Scientist: The target is a bacterial helix-turn-helix transcriptional regulator: MENFHHTGGCPIRDVLSKLGDKWTMLIMVTLKTNGTMRFCDIQKTIGDISQRMLTVTLRSLETDGLVIRKVYAEVPPRVEYSLTEMGHSLMPHIESLVGWALEHMADILERRGVQQEVD

The starting nanobody, numbered sequentially, is: QVQLVESGGGMVQPGGSLRLSCAASGFDFNYFLMSWVRRAPGKGPEWVSSILQVFGHILYADSVKGRFTISRDNAKNTLYLQMNSLKPEDTALYYCAKHLFLGGAGDVDWGQGTQVTVSS

This is the structural model for those sequences.
Amino acid sequence: MENFHHTGGCPIRDVLSKLGDKWTMLIMVTLKTNGTMRFCDIQKTIGDISQRMLTVTLRSLETDGLVIRKVYAEVPPRVEYSLTEMGHSLMPHIESLVGWALEHMADILERRGVQQEVD
Amino acid sequence: QVQLVESGGGMVQPGGSLRLSCAASGFDFNYFLMSWVRRAPGKGPEWVSSILQVFGHILYADSVKGRFTISRDNAKNTLYLQMNSLKPEDTALYYCAKHLFLGGAGDVDWGQGTQVTVSS
């Protein structure tokens, strides 16, 4: 109960906000699918994410304990990313929500009256 | 740089078939919701079909179920739409679209479109 009045926001809201972040789910599903990856390989897989945005998103995921960053002492140093156990445990919930959204996508879009924005 | 290039449109008689292609570059399309959307003359856009391969989902609009099949060739990074039993009401400009998973309208990349005309 004490933590719900923390100035940093509600813990439930903080977890759920990851589901709405533009790049977070793509990065997580990429790591789930491919396992351990280097920064450049993640960027190549997604294609249209900037280096800055990938850096910011990976740092946020690392801070929240969803991604682990490993540094190997090589010349130059090798840095790799993978999902943590907590990150892996979140993935089935993401997959279920995506499935629900896709099952209702046509109905939702029809109610909006927009299938494509054309100018 | 994301590019989507549609091809395979043309003129065909009712009951005919066409296969549309969408060659994608600059991204791995299996990680994105990829869609076919069509726009008939004087009408707004109409969603036709989508695939989100990494989650194993394929969807069709009711108007095309059983007649159209979406598929992909990963080696060529190319999306296909096989259109069978074509009807005059299928006449439209067909677009390939790449959606960012949770993006808004500004996070959709469109191809140029390919014209399909079904008439006797």

Every structure and effect discussed here is predicted, with no measurements involved.

If I introduce Leu100→Phe in the binder's CDR3, does predicted binding go down?

Colleague: No, it holds about steady. Neither version docks convincingly, so contacts can't be assigned. The starting design remains the running best.

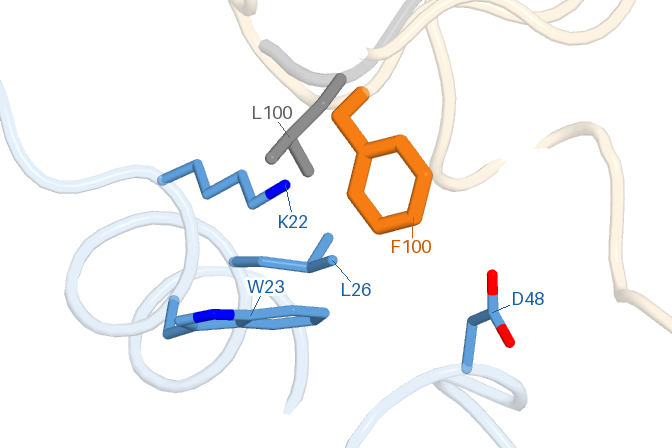
Leu100→Phe near target Lys22, Trp23, Leu26 and Asp48, with the old side chain gray, the new orange and target residues blue. These views use one predicted model apiece and draw its polar contacts as dashes; the text goes by what most predictions agree on, which may be fewer bonds.

Scientist: In which direction do Leu33→Thr in CDR1 and Phe101→Tyr in CDR3 together push binding?

Colleague: Downward, by prediction, so both are dropped. The binder's placement is still uncertain, and neither mutation can be singled out.

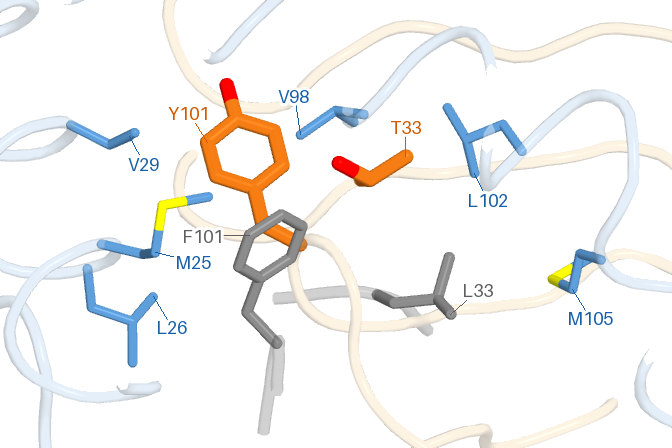
Leu33→Thr and Phe101→Tyr near target Met25, Val29, Val98 and Leu102.

Scientist: Is Phe55→Asn in CDR2 a favourable change?

Colleague: No, it is predicted to be unfavourable. Losing a hydrophobic ring may matter, but there is no reliable complex to explain it.

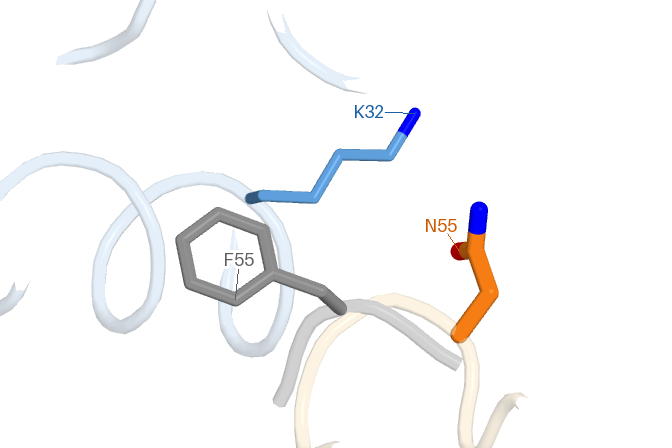
Phe55→Asn near target Lys32, with the old binder overlaid on the new pose.

Scientist: Tyr31 in CDR1 has no assignable contacts either. What does Tyr31→Ile do to affinity?

Colleague: It raises predicted affinity greatly, and this mutant becomes the running best. The binder now docks in a defined way, with Ile31 against target Leu26, Val29, Thr45 and Ile46. A compact, branched hydrophobe probably fits this largely nonpolar helical patch better than a bulky phenol.

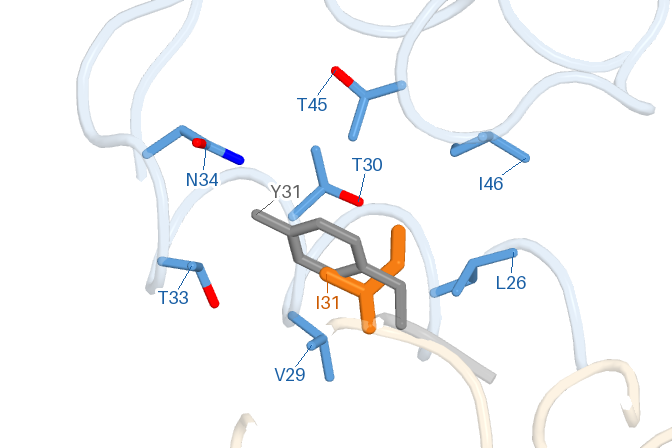
Tyr31→Ile among target Leu26, Val29, Thr45 and Ile46.

Scientist: Asp107 in CDR3 forms a salt bridge with target Lys22. Is Asp107→Leu harmful or helpful?

Colleague: Neither, apparently, so Asp107 stays. Leucine finds no lasting partner, while binder Val54 loses target Thr33 and binder Phe101 loses target Val98. The bridge seems dispensable, though the contacts don't explain why these losses are tolerated.

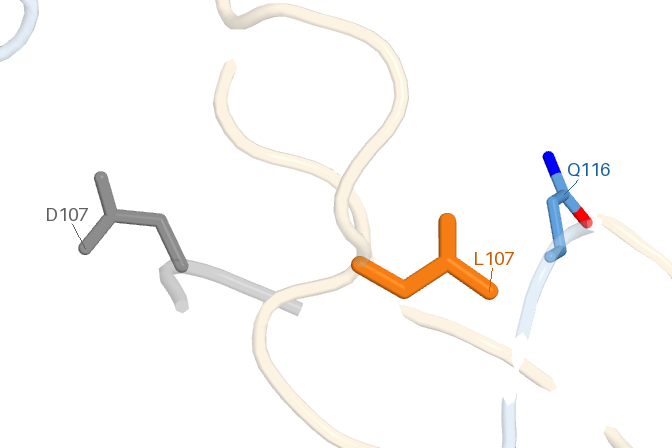
Asp107→Leu near target Gln116, with the old binder overlaid on the new pose.

Scientist: Leu59 in CDR2 rests against target Leu102. If I introduce Leu59→Trp, plus Asp107→Glu at that salt bridge, does binding go down?

Colleague: Yes, predicted binding drops. Both residues keep their partners. Binder Phe55, however, trades target Val98 for Lys32, and binder Leu52 and Val54 lose target Leu102 and Thr33, respectively. The large indole may disturb its neighbours, but glutamate could share the blame.

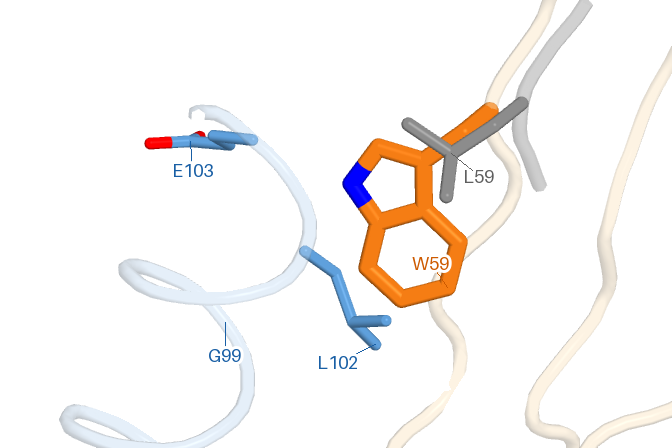
Leu59→Trp near target Gly99, Leu102 and Glu103.

Scientist: His57 in CDR2 also touches target Leu102, while His99 in CDR3 has no stable partner. In which direction do His57→Asn and His99→Arg push binding?

Colleague: Upward in the predictions, and both enter the running best. Asn57 keeps the Leu102 contact, and Arg99 forms a salt bridge with target Glu117. Binder Phe55 gains target Ile94, although binder Trp47 and Val54 lose target Met105 and Thr33. Either the charge pair or the repacking could be responsible.

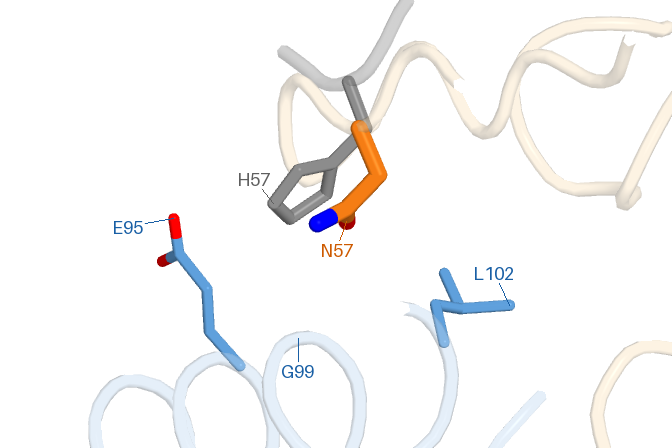
His57→Asn near target Glu95, Gly99 and Leu102.

Scientist: Gly26 in CDR1 grazes target Lys44 and Gly47, and binder Leu100 lies against target Lys22 and Leu26. Are Gly26→His and Leu100→Glu favourable together?

Colleague: No, unfavourable, as modelled. His26 makes the same faint contacts. Glu100 pairs with target Lys22, but loses Leu26 and sits near the negatively charged Asp48. Lost packing and repulsion plausibly outweigh the bridge, though histidine's part is unresolved.

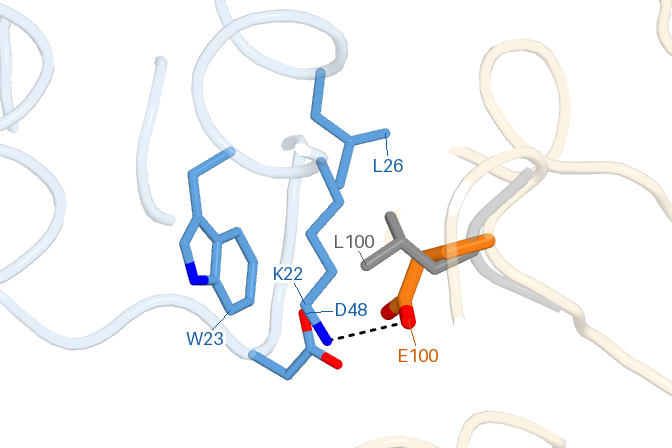
Leu100→Glu near target Lys22, Trp23, Leu26 and Asp48.

Scientist: Ala105 in CDR3 just brushes target Gln116 and Glu117. What does Ala105→Ser do to affinity?

Colleague: It leaves computed affinity about the same, so the running best stands. Serine makes no persistent contact, and binder Pro45 loses target Val118, suggesting these peripheral contacts contribute little.

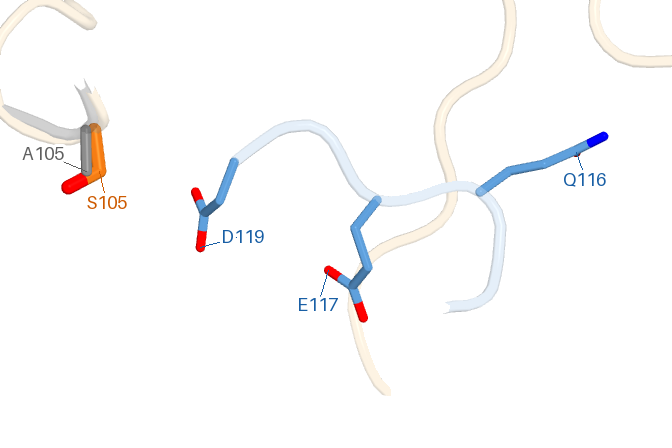
Ala105→Ser near target Gln116, Glu117 and Asp119.

Scientist: Phe32 in CDR1 sits against target Leu26 and Ile46. Is Phe32→Tyr harmful or helpful?

Colleague: Helpful, the predictions say, and it joins the running best. The ring still meets Leu26, and tyrosine hydrogen-bonds to the backbone of Ile46. The added hydroxyl likely supplies a polar anchor while preserving useful aromatic packing.

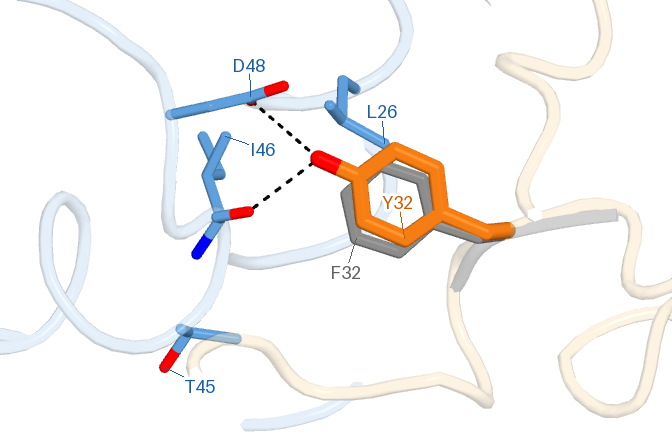
Phe32→Tyr near target Leu26, Thr45, Ile46 and Asp48.

Scientist: Binder Asn57 touches target Leu102. If I introduce Asn57→Arg, does binding go down?

Colleague: No, it is expected to hold steady, and Asn57 stays. Arginine contacts target Gly99 and Leu102 and forms a salt bridge with Glu103, while binder Leu52 gains Leu102. But binder Phe55 loses target Met91 and Ile94, which may cancel the gains.

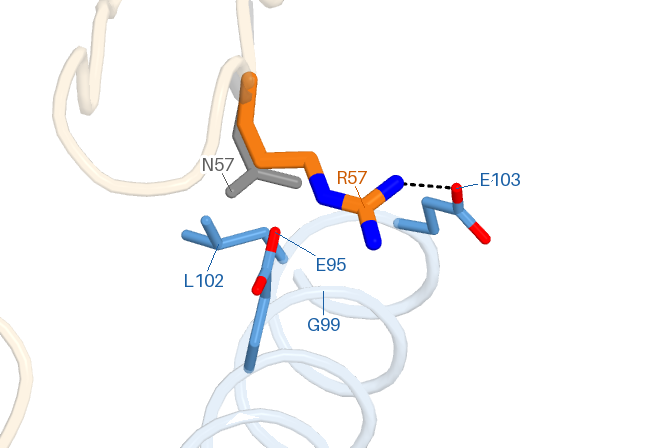
Asn57→Arg near target Glu95, Gly99, Leu102 and Glu103.

Scientist: Val54 in CDR2 leans on target Val29. In which direction does Val54→Ser push binding?

Colleague: Downward, as computed. Serine hydrogen-bonds to target Thr33 but gives up Val29. A hydroxyl that could equally bond to water probably cannot repay the lost hydrophobic contact.

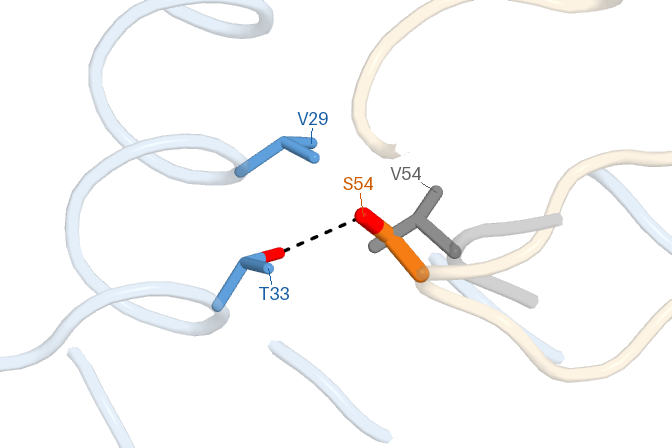
Val54→Ser near target Val29 and Thr33.

Scientist: Binder Ile31 meets target Leu26, Val29, Thr45 and Ile46, and binder Asn57 meets target Leu102. Is Ile31→Tyr with Asn57→Lys favourable?

Colleague: No, it is predicted to be strongly unfavourable. The binder shifts, and Tyr31 loses target Val29 and Ile46, instead touching Thr30 and hydrogen-bonding to Asn34. Lys57 forms a salt bridge with target Glu103. Despite new packing elsewhere, binder Phe55, Leu100 and Phe101 lose target Met91, Leu26 and Val29, respectively. Tyrosine is the likelier culprit, since replacing it alone helps so much.

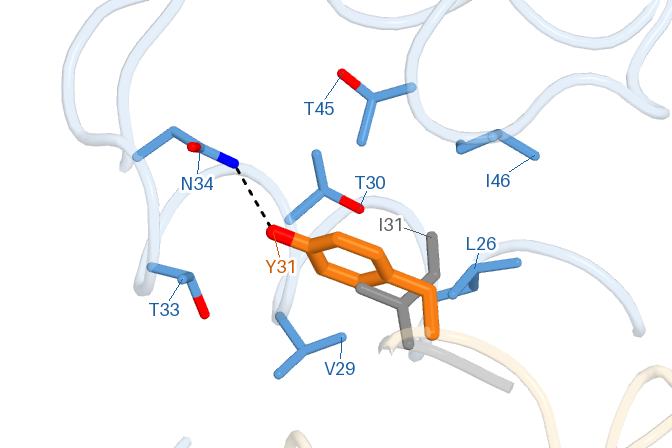
Ile31→Tyr among target Leu26, Val29, Thr30, Asn34, Thr45 and Ile46.

Scientist: Neither Phe29 in CDR1 nor Ala105 in CDR3 now touches the target consistently. What do Phe29→Leu and Ala105→Pro do to affinity?

Colleague: They raise modelled affinity, making this mutant the running best. Neither new residue holds on to the target, so contacts don't explain the gain. Leucine might adjust CDR1's internal packing, or proline might stiffen CDR3.

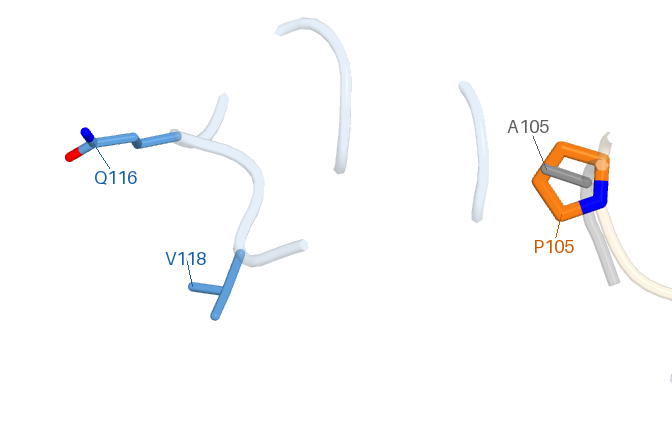
Ala105→Pro near target Gln116 and Val118.

Scientist: Binder Ile31 still covers target Leu26, Val29, Thr45 and Ile46. Is Ile31→Val harmful or helpful?

Colleague: Harmful, by prediction. The shorter valine no longer reaches Ile46, although binder Tyr32 now lies against that residue and binder Val54 gains target Thr33. Isoleucine's extra carbon seems to fill the site better.

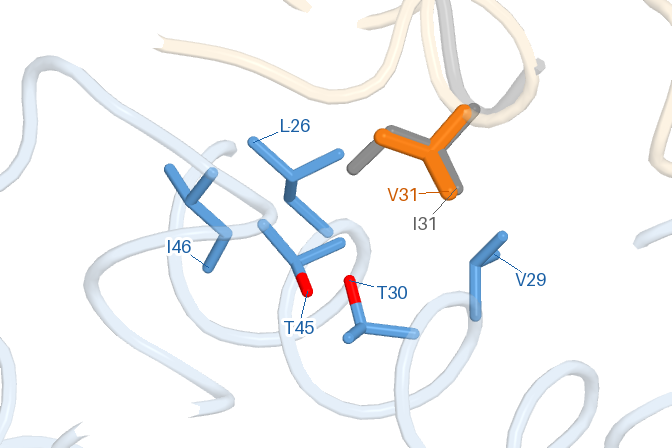
Ile31→Val among target Leu26, Val29, Thr45 and Ile46.

Scientist: Binder Leu59 contacts target Leu102, and Gly103 in CDR3 skims target Lys22. If I introduce Leu59→Phe and Gly103→Ala, does binding go down?

Colleague: Yes, it is predicted to drop. Phe59 touches target Leu102 and Glu103, while Ala103 has no regular partner. Both mutants with an aromatic at binder position 59 fare worse, hinting at a size limit, but each carries another mutation. Here the loop may also need glycine's flexibility.

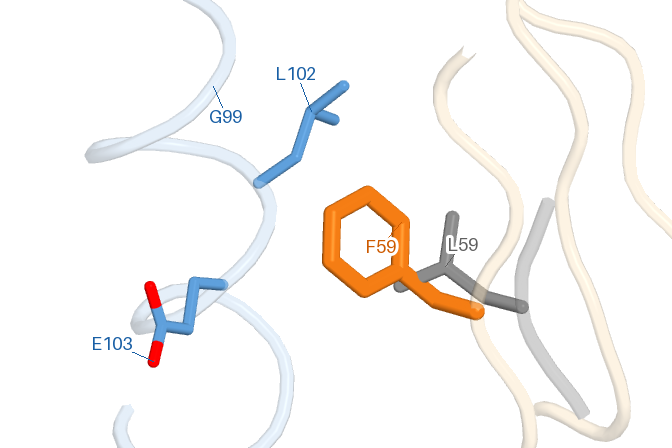
Leu59→Phe near target Gly99, Leu102 and Glu103.

Scientist: Asp109 in CDR3 sits near target Asp48, another negative charge. In which direction does Asp109→Ser push binding?

Colleague: Nowhere much; predicted binding stays put, and so does the running best. Serine removes the like-charge pairing without finding a partner, so any repulsion is probably weak.

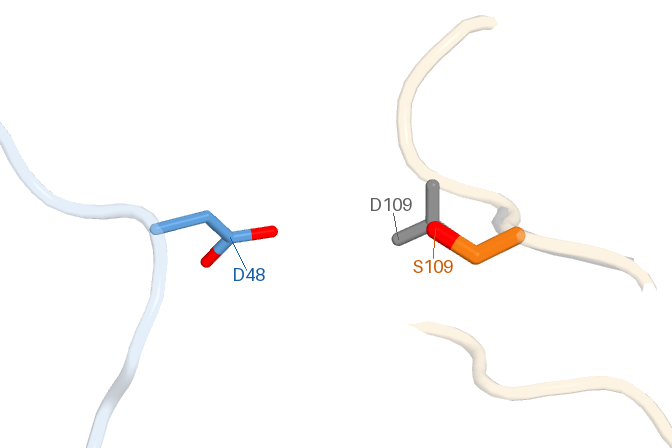
Asp109→Ser near target Asp48.

Scientist: Which design is best overall?

Colleague: The one carrying Phe29→Leu, Tyr31→Ile, Phe32→Tyr, His57→Asn, His99→Arg and Ala105→Pro. It has a confidently modelled interface and is predicted to bind far better than the start.

Its sequence is: QVQLVESGGGMVQPGGSLRLSCAASGFDLNIYLMSWVRRAPGKGPEWVSSILQVFGNILYADSVKGRFTISRDNAKNTLYLQMNSLKPEDTALYYCAKRLFLGGPGDVDWGQGTQVTVSS

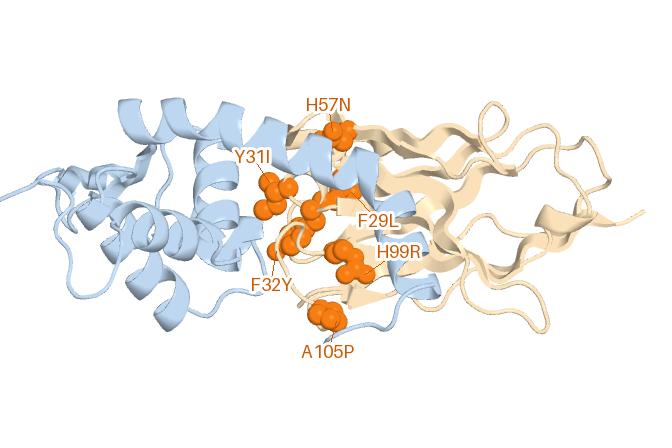
The final complex, with the target pale blue, the binder pale orange and side chains that differ from the start as orange spheres.

Scientist: What does this target want from a binder?

Colleague: The predictions favour well-fitted hydrophobic side chains against its helices. Binder position 31 is the clearest case: isoleucine spans target Leu26, Val29, Thr45 and Ile46, where valine seems too short and tyrosine too bulky. Binder position 32 benefits from tyrosine's bond to the target backbone, and position 54 prefers nonpolar valine to serine.

Around these, binder Phe55 and Phe101 cover target Val29 and Val98, binder Leu100 and Leu102 meet target Leu26 and Met25, and binder Leu33, Asn57 and Leu59 gather around target Leu102. Binder Asp28 makes a backbone hydrogen bond with target Thr45, and binder Lys98 and Asp107 pair with target Asp48 and Lys22, though the latter bridge appears optional.

The predictions argue against trading hydrophobic packing for a hydrogen bond or salt bridge and, more tentatively, against an aromatic at binder position 59 or an acid at position 100.